Side-chain changes in a minibinder against a Bacillales Fido domain-containing protein

The helical site on this Fido domain-containing protein from Bacillales mixes hydrophobic side chains with charged ones. A binder has to cover the greasy parts without stripping water from polar groups and leaving them unpaired. Nothing here was measured experimentally; all structures and binding effects are computational predictions.

Target sequence: MSPFFLTAEMAILINHKVILEHSADEQTGVKDHTLLDSALKRPQQSLFGEDAYPSVHGKAASLLESLAQNHAFYNANKRTALMCTAVFFRYNGYHMRFSSPQVEEDFIVDVVNHRYSLDEIAALLEQNTFIP

Starting 65-residue binder: MTPEERAARRAEFYGDPNADPELAQTDEYRDFVVDELIEAVDSGDPLGQLDPESRAAVEALLAAR

Each step changed the binder, beginning from the current lead, the best design up to that point.

In step 1, Gln49 to Phe and Leu61 to Glu produced much tighter predicted binding. Gln49 had lacked a steady partner, whereas Phe49 lay against target Leu13 and Lys17. Glu61 gave up leucine's contact with target Ile12 but hydrogen-bonded to His16 and the Val30 backbone. Both the added burial and the polar pairing may have helped, and this became the current lead.

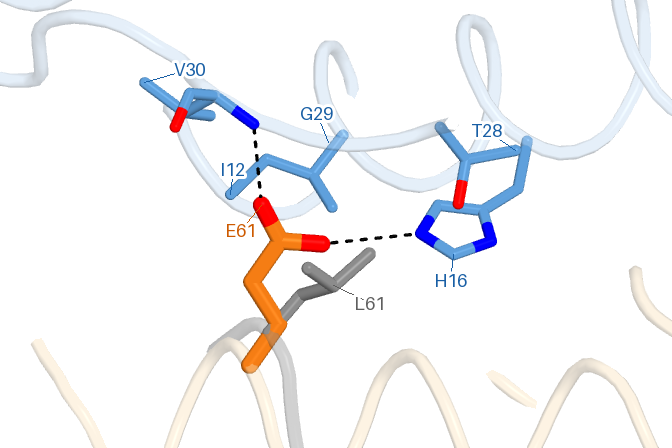
Leu61 to Glu beside target Ile12, His16, Gly29 and Val30, with the old side chain gray, the new one orange and target residues blue. These views use one predicted model apiece and draw its polar contacts as dashes; some don't hold up in repeat predictions, and the text doesn't count them.

Step 2, Asp16 to Asn, Asp45 to Asn and Ala57 to Phe, registered essentially no predicted change from the current lead, which stayed. Neither loop position engaged the target before or after, and Phe57 only grazed target His16, as alanine had.

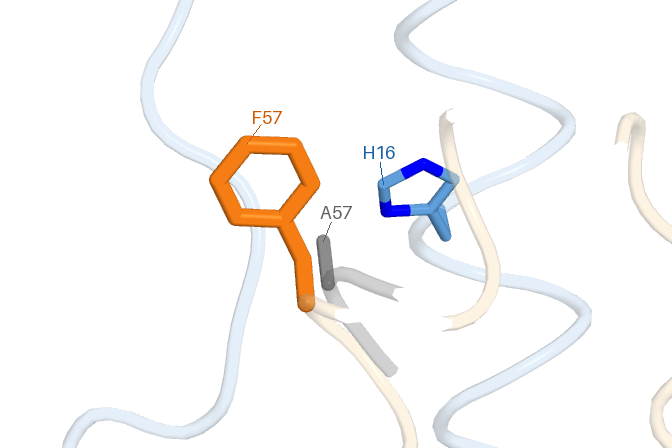
Ala57 to Phe beside target His16.

In step 3, the binder bearing Arg10 to Tyr, Arg30 to Tyr and Arg65 to Thr was predicted to fall far short of the current lead. The arginines had formed salt bridges with target Glu105, Glu104 and Asp37, respectively. Tyr30 still hydrogen-bonded to Glu104, but all three charge pairs vanished and the binder shifted, which plausibly explained the loss.

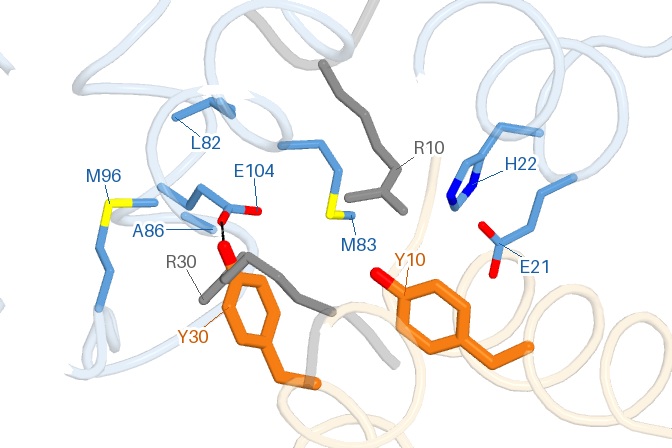
Arg30 to Tyr and Arg10 to Tyr, with target Glu21, His22, Ala86 and Glu104.

Step 4 tried Gly15 to Asp, Ala24 to Pro and Glu61 to Phe: a predicted impairment. Asp15 gained a salt bridge to target Lys78, and Pro24 lost only glancing contacts. Phe61, however, could not replace glutamate's hydrogen bonds and found no steady partner, a likely cost.

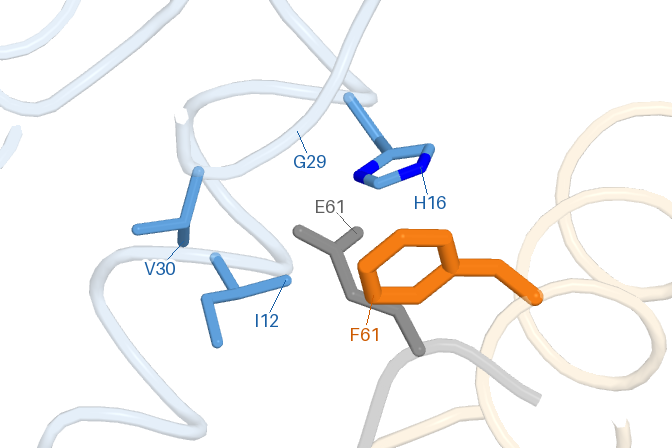
Glu61 to Phe near target His16, Gly29 and Val30.

What Asp20 to Leu, Ile38 to Val and Asp45 to Asn produced in step 5 was tighter predicted binding. Leu20 reached target Glu21, which aspartate had not engaged and might have repelled. Val38 kept target Tyr91 but lost Arg90, and Asn45 remained unengaged. Elsewhere, binder Tyr14 gained a hydrogen bond to target Lys17, while binder Arg6 and Arg9 lost contacts. All three changes were carried forward, their individual contributions unresolved.

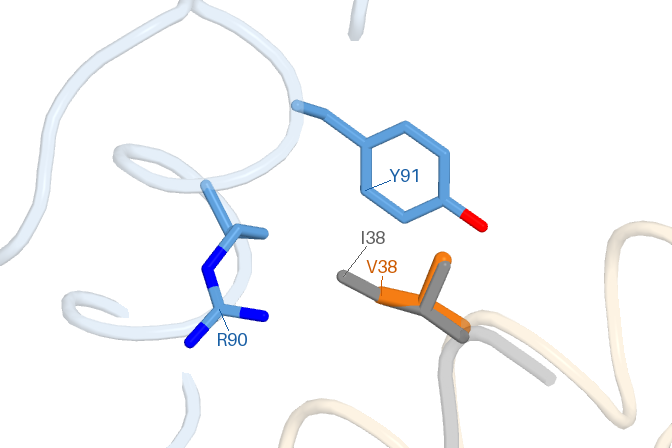
Ile38 to Val beside target Arg90 and Tyr91.

Step 6, Asp27 to Ser and Pro46 to Gly, was computed as about level with the current lead and was not kept. Ser27 still touched target Arg97 without the salt bridge, and Gly46 only brushed target Glu9, where proline had rested. Neither original interaction appeared essential.

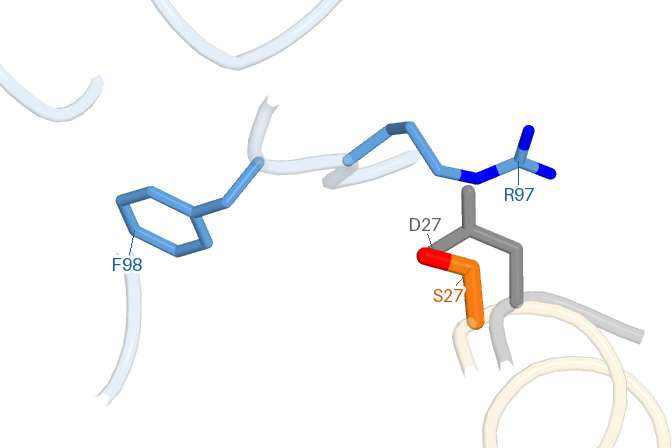
Asp27 to Ser near target Arg97 and Phe98.

The step 7 binder, bearing Val41 to Tyr and Phe49 to Asp, greatly underperformed the current lead in prediction. It could not be placed reliably, so its contacts were unknown. Tyrosine may have crowded valine's spot against target Met10, and aspartate would be a poor substitute for a ring against target Leu13.

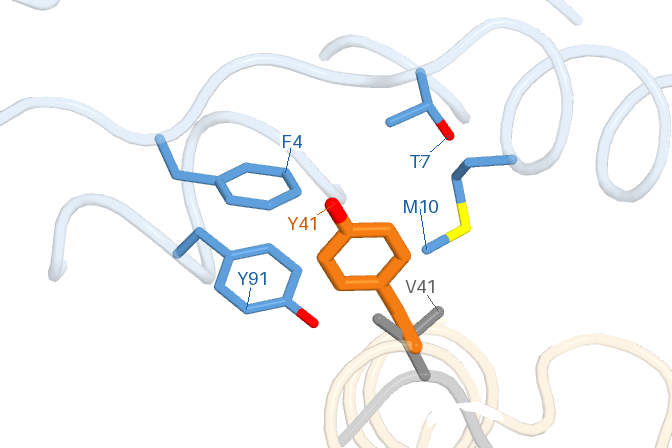
Val41 to Tyr with target Phe4, Thr7, Met10 and Tyr91.

Step 8 combined Tyr29 to Phe and Phe49 to Val: an expected impairment. Without the hydroxyl, Phe29 touched target Glu21 but could not hydrogen-bond to it. The shorter Val49 kept target Leu13 but no longer reached Lys17. Either loss could have mattered.

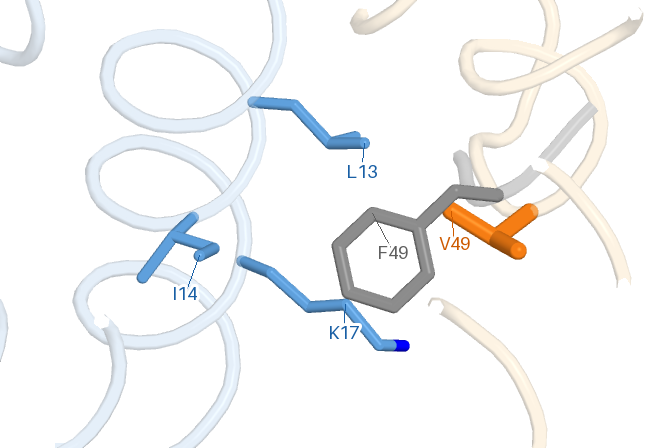
Phe49 to Val beside target Leu13, Ile14 and Lys17.

In step 9, Asn45 to Asp, Phe49 to Gln and Glu61 to Leu produced much weaker predicted binding. Position 45 still had no partner, and Gln49 only skimmed target Leu13. Leu61 touched target Ile12, Thr28 and Gly29 but lost the hydrogen bond to the Val30 backbone. This undid step 1 and supported the value of that pair.

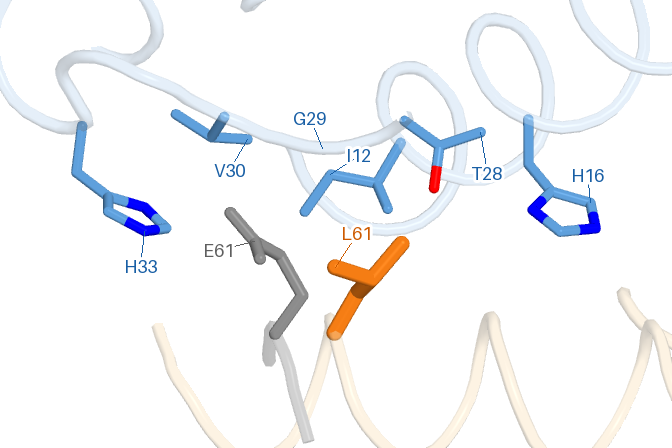
Glu61 to Leu among target Ile12, Thr28, Gly29 and Val30.

Step 10, Pro46 to Lys, Leu50 to Gln and Glu61 to Tyr, was a large predicted regression. No dependable bound structure emerged. Leu50 had covered target Leu13, His16 and Lys17, so making it polar was one possible cause, alongside replacing the proline at target Glu9 and the backbone-binding glutamate.

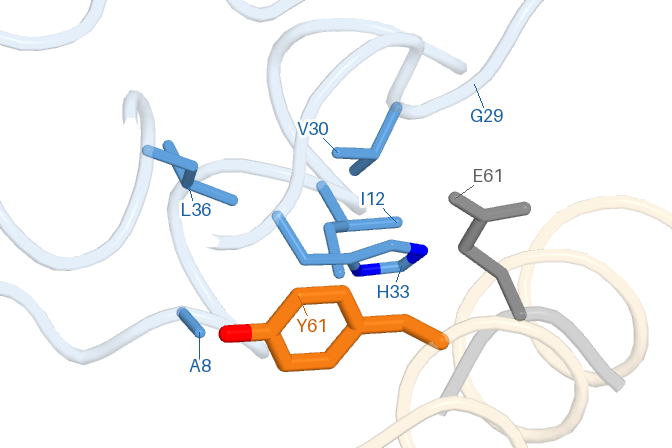
Glu61 to Tyr with target Ile12, Gly29, Val30 and His33.

In step 11, the binder bearing Gln25 to Thr, Val38 to Leu and Pro46 to Phe was predicted to trail the current lead by a wide margin. Thr25 lost target Pro101, yet Leu38 added target Arg90 and Phe46 added target Leu13. The contacts did not explain so large a drop.

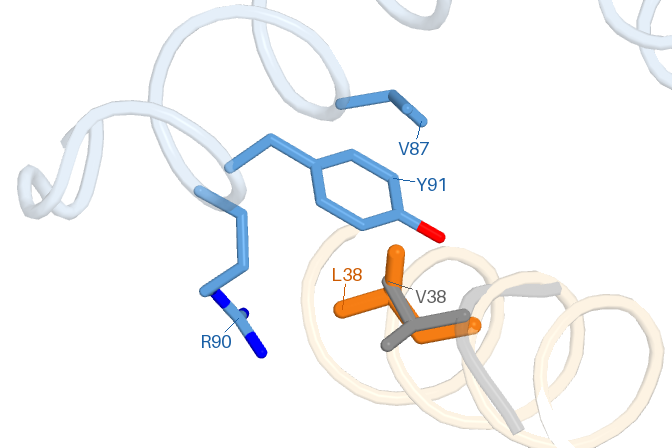
Val38 to Leu beside target Val87, Arg90 and Tyr91.

Step 12 paired Glu61 to Lys with Arg65 to Gly: a modelled impairment. Lysine donates hydrogen bonds where glutamate accepts them, and it bonded to the target backbone at Thr28 instead of Val30. Gly65 held target His33 through its own backbone but lost the salt bridge to Asp37. Both changes may have loosened this end of the binder.

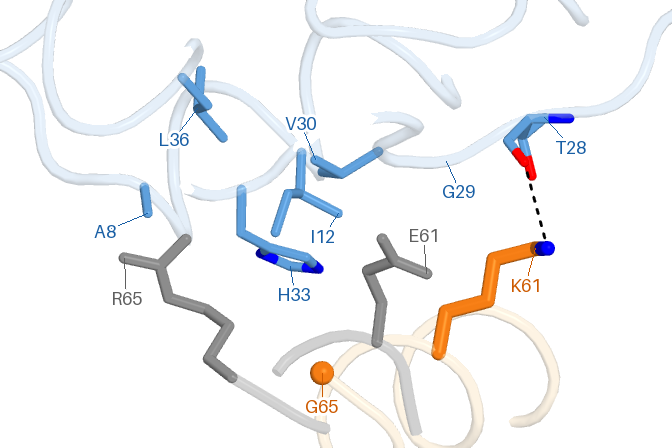
Glu61 to Lys and Arg65 to Gly near target Thr28, Val30 and His33.

What Pro46 to Phe, Phe49 to Gln and Val58 to Leu produced in step 13 was far weaker predicted binding, with no trustworthy placement. Losing the ring at 49 fitted the earlier results, though larger residues might also have disturbed Pro46's contact with target Glu9 or Val58's seat among target Ile12, Leu13 and His16.

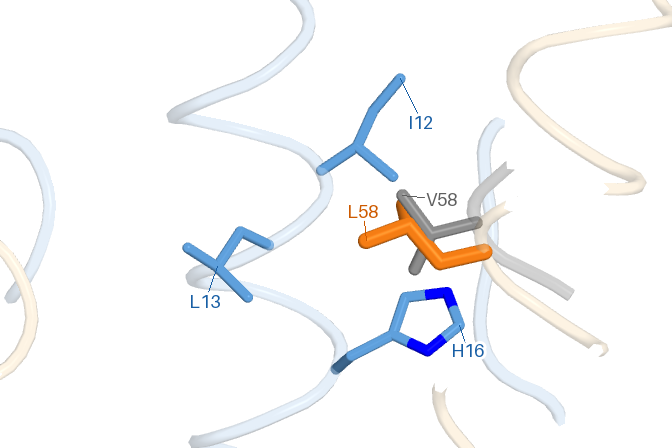
Val58 to Leu with target Ile12, Leu13 and His16.

Step 14, Tyr29 to His and Glu61 to Leu, came out as a large computed regression. His29 kept the hydrogen bond to target Glu21 but not tyrosine's close packing. Leu61 lost the bond to target Val30 and merely brushed Thr28. Binder Arg65 also lost its salt bridge to target Asp37, as in steps 4 and 9, suggesting that Glu61 helped position it.

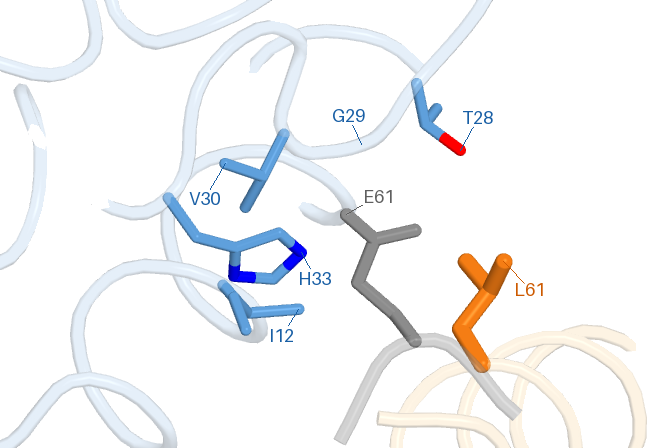
Glu61 to Leu near target Thr28, Gly29 and Val30.

The step 15 binder, bearing Val41 to Ile and Val58 to Ala, was predicted to perform like the current lead and was not kept. Ile41 still met target Met10. Ala58 retained target His16 but lost Ile12 and Leu13, perhaps offset by binder Leu62 reaching Ile12.

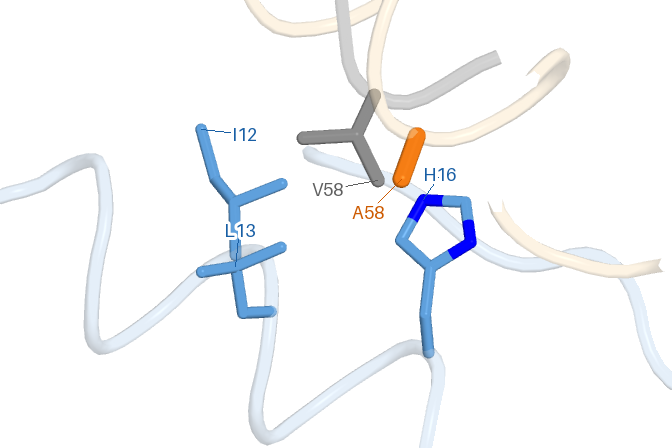
Val58 to Ala beside target Ile12, Leu13 and His16.

Step 16 brought Arg30 to Lys, Leu37 to Phe and Val38 to Ile: a predicted improvement. Lys30 lost target Ala86 but preserved the salt bridge to Glu104. Leu37 had touched target Ile14 and Val87, and the broader Phe37 also reached Met10 and Leu13, while binder Val41 lost Met10. Ile38 regained target Arg90. Fuller hydrophobic coverage was a plausible reason, although no change was isolated, and all three were kept.

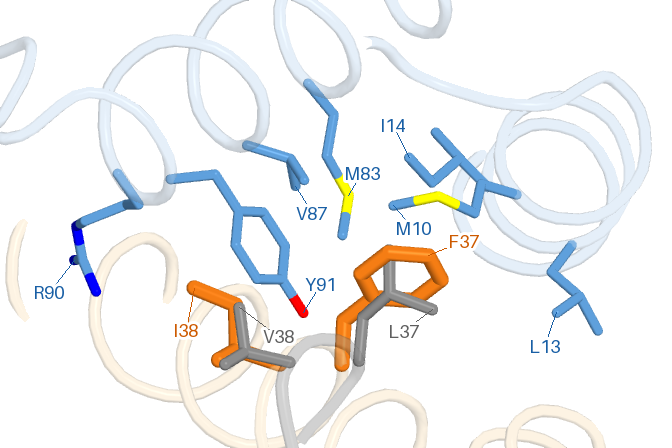
Leu37 to Phe and Val38 to Ile among target Met10, Leu13, Ile14, Val87, Arg90 and Tyr91.

That design was the overall best, with a confidently modelled interface and far better predicted binding than the start. It carried Asp20 to Leu, Arg30 to Lys, Leu37 to Phe, Asp45 to Asn, Gln49 to Phe and Leu61 to Glu.

Final sequence: MTPEERAARRAEFYGDPNALPELAQTDEYKDFVVDEFIEAVDSGNPLGFLDPESRAAVEAELAAR

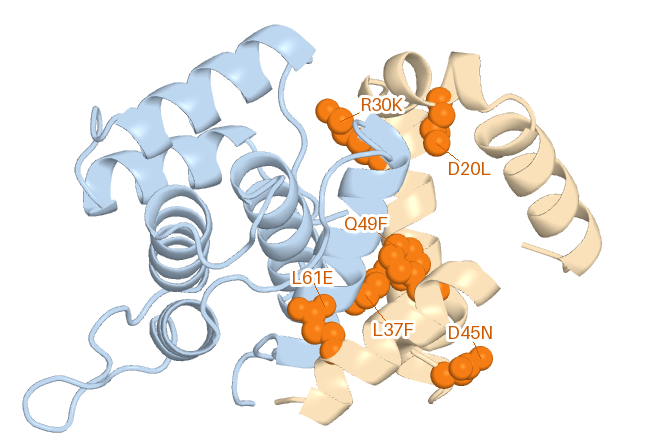
The final complex, with the target pale blue, the binder pale orange and side chains that differ from the start as orange spheres.

For this target, the predictions favor a hydrophobic center, with binder Phe37, Phe49 and Leu50 covering the patch around target Leu13, Ile14, Met83 and Val87, and isoleucine or valine at binder 38 against target Tyr91. Around it they favor matched polar groups: binder Glu61 accepting a hydrogen bond from the target's Val30 backbone, binder Tyr29 meeting target Glu21, and positive side chains at binder 30 and 65 facing target Glu104 and Asp37. Binder Asp31 and Asp35 paired with target Arg90 but were never varied.

Binder positions 27, 57 and 58 tolerated serine, phenylalanine and alanine, respectively. Since changes always came in groups, the warnings are inferences, but the predictions argue against small or polar residues at 49, hydrophobic or positive ones at 61, and removing the positive charges at 30 and 65.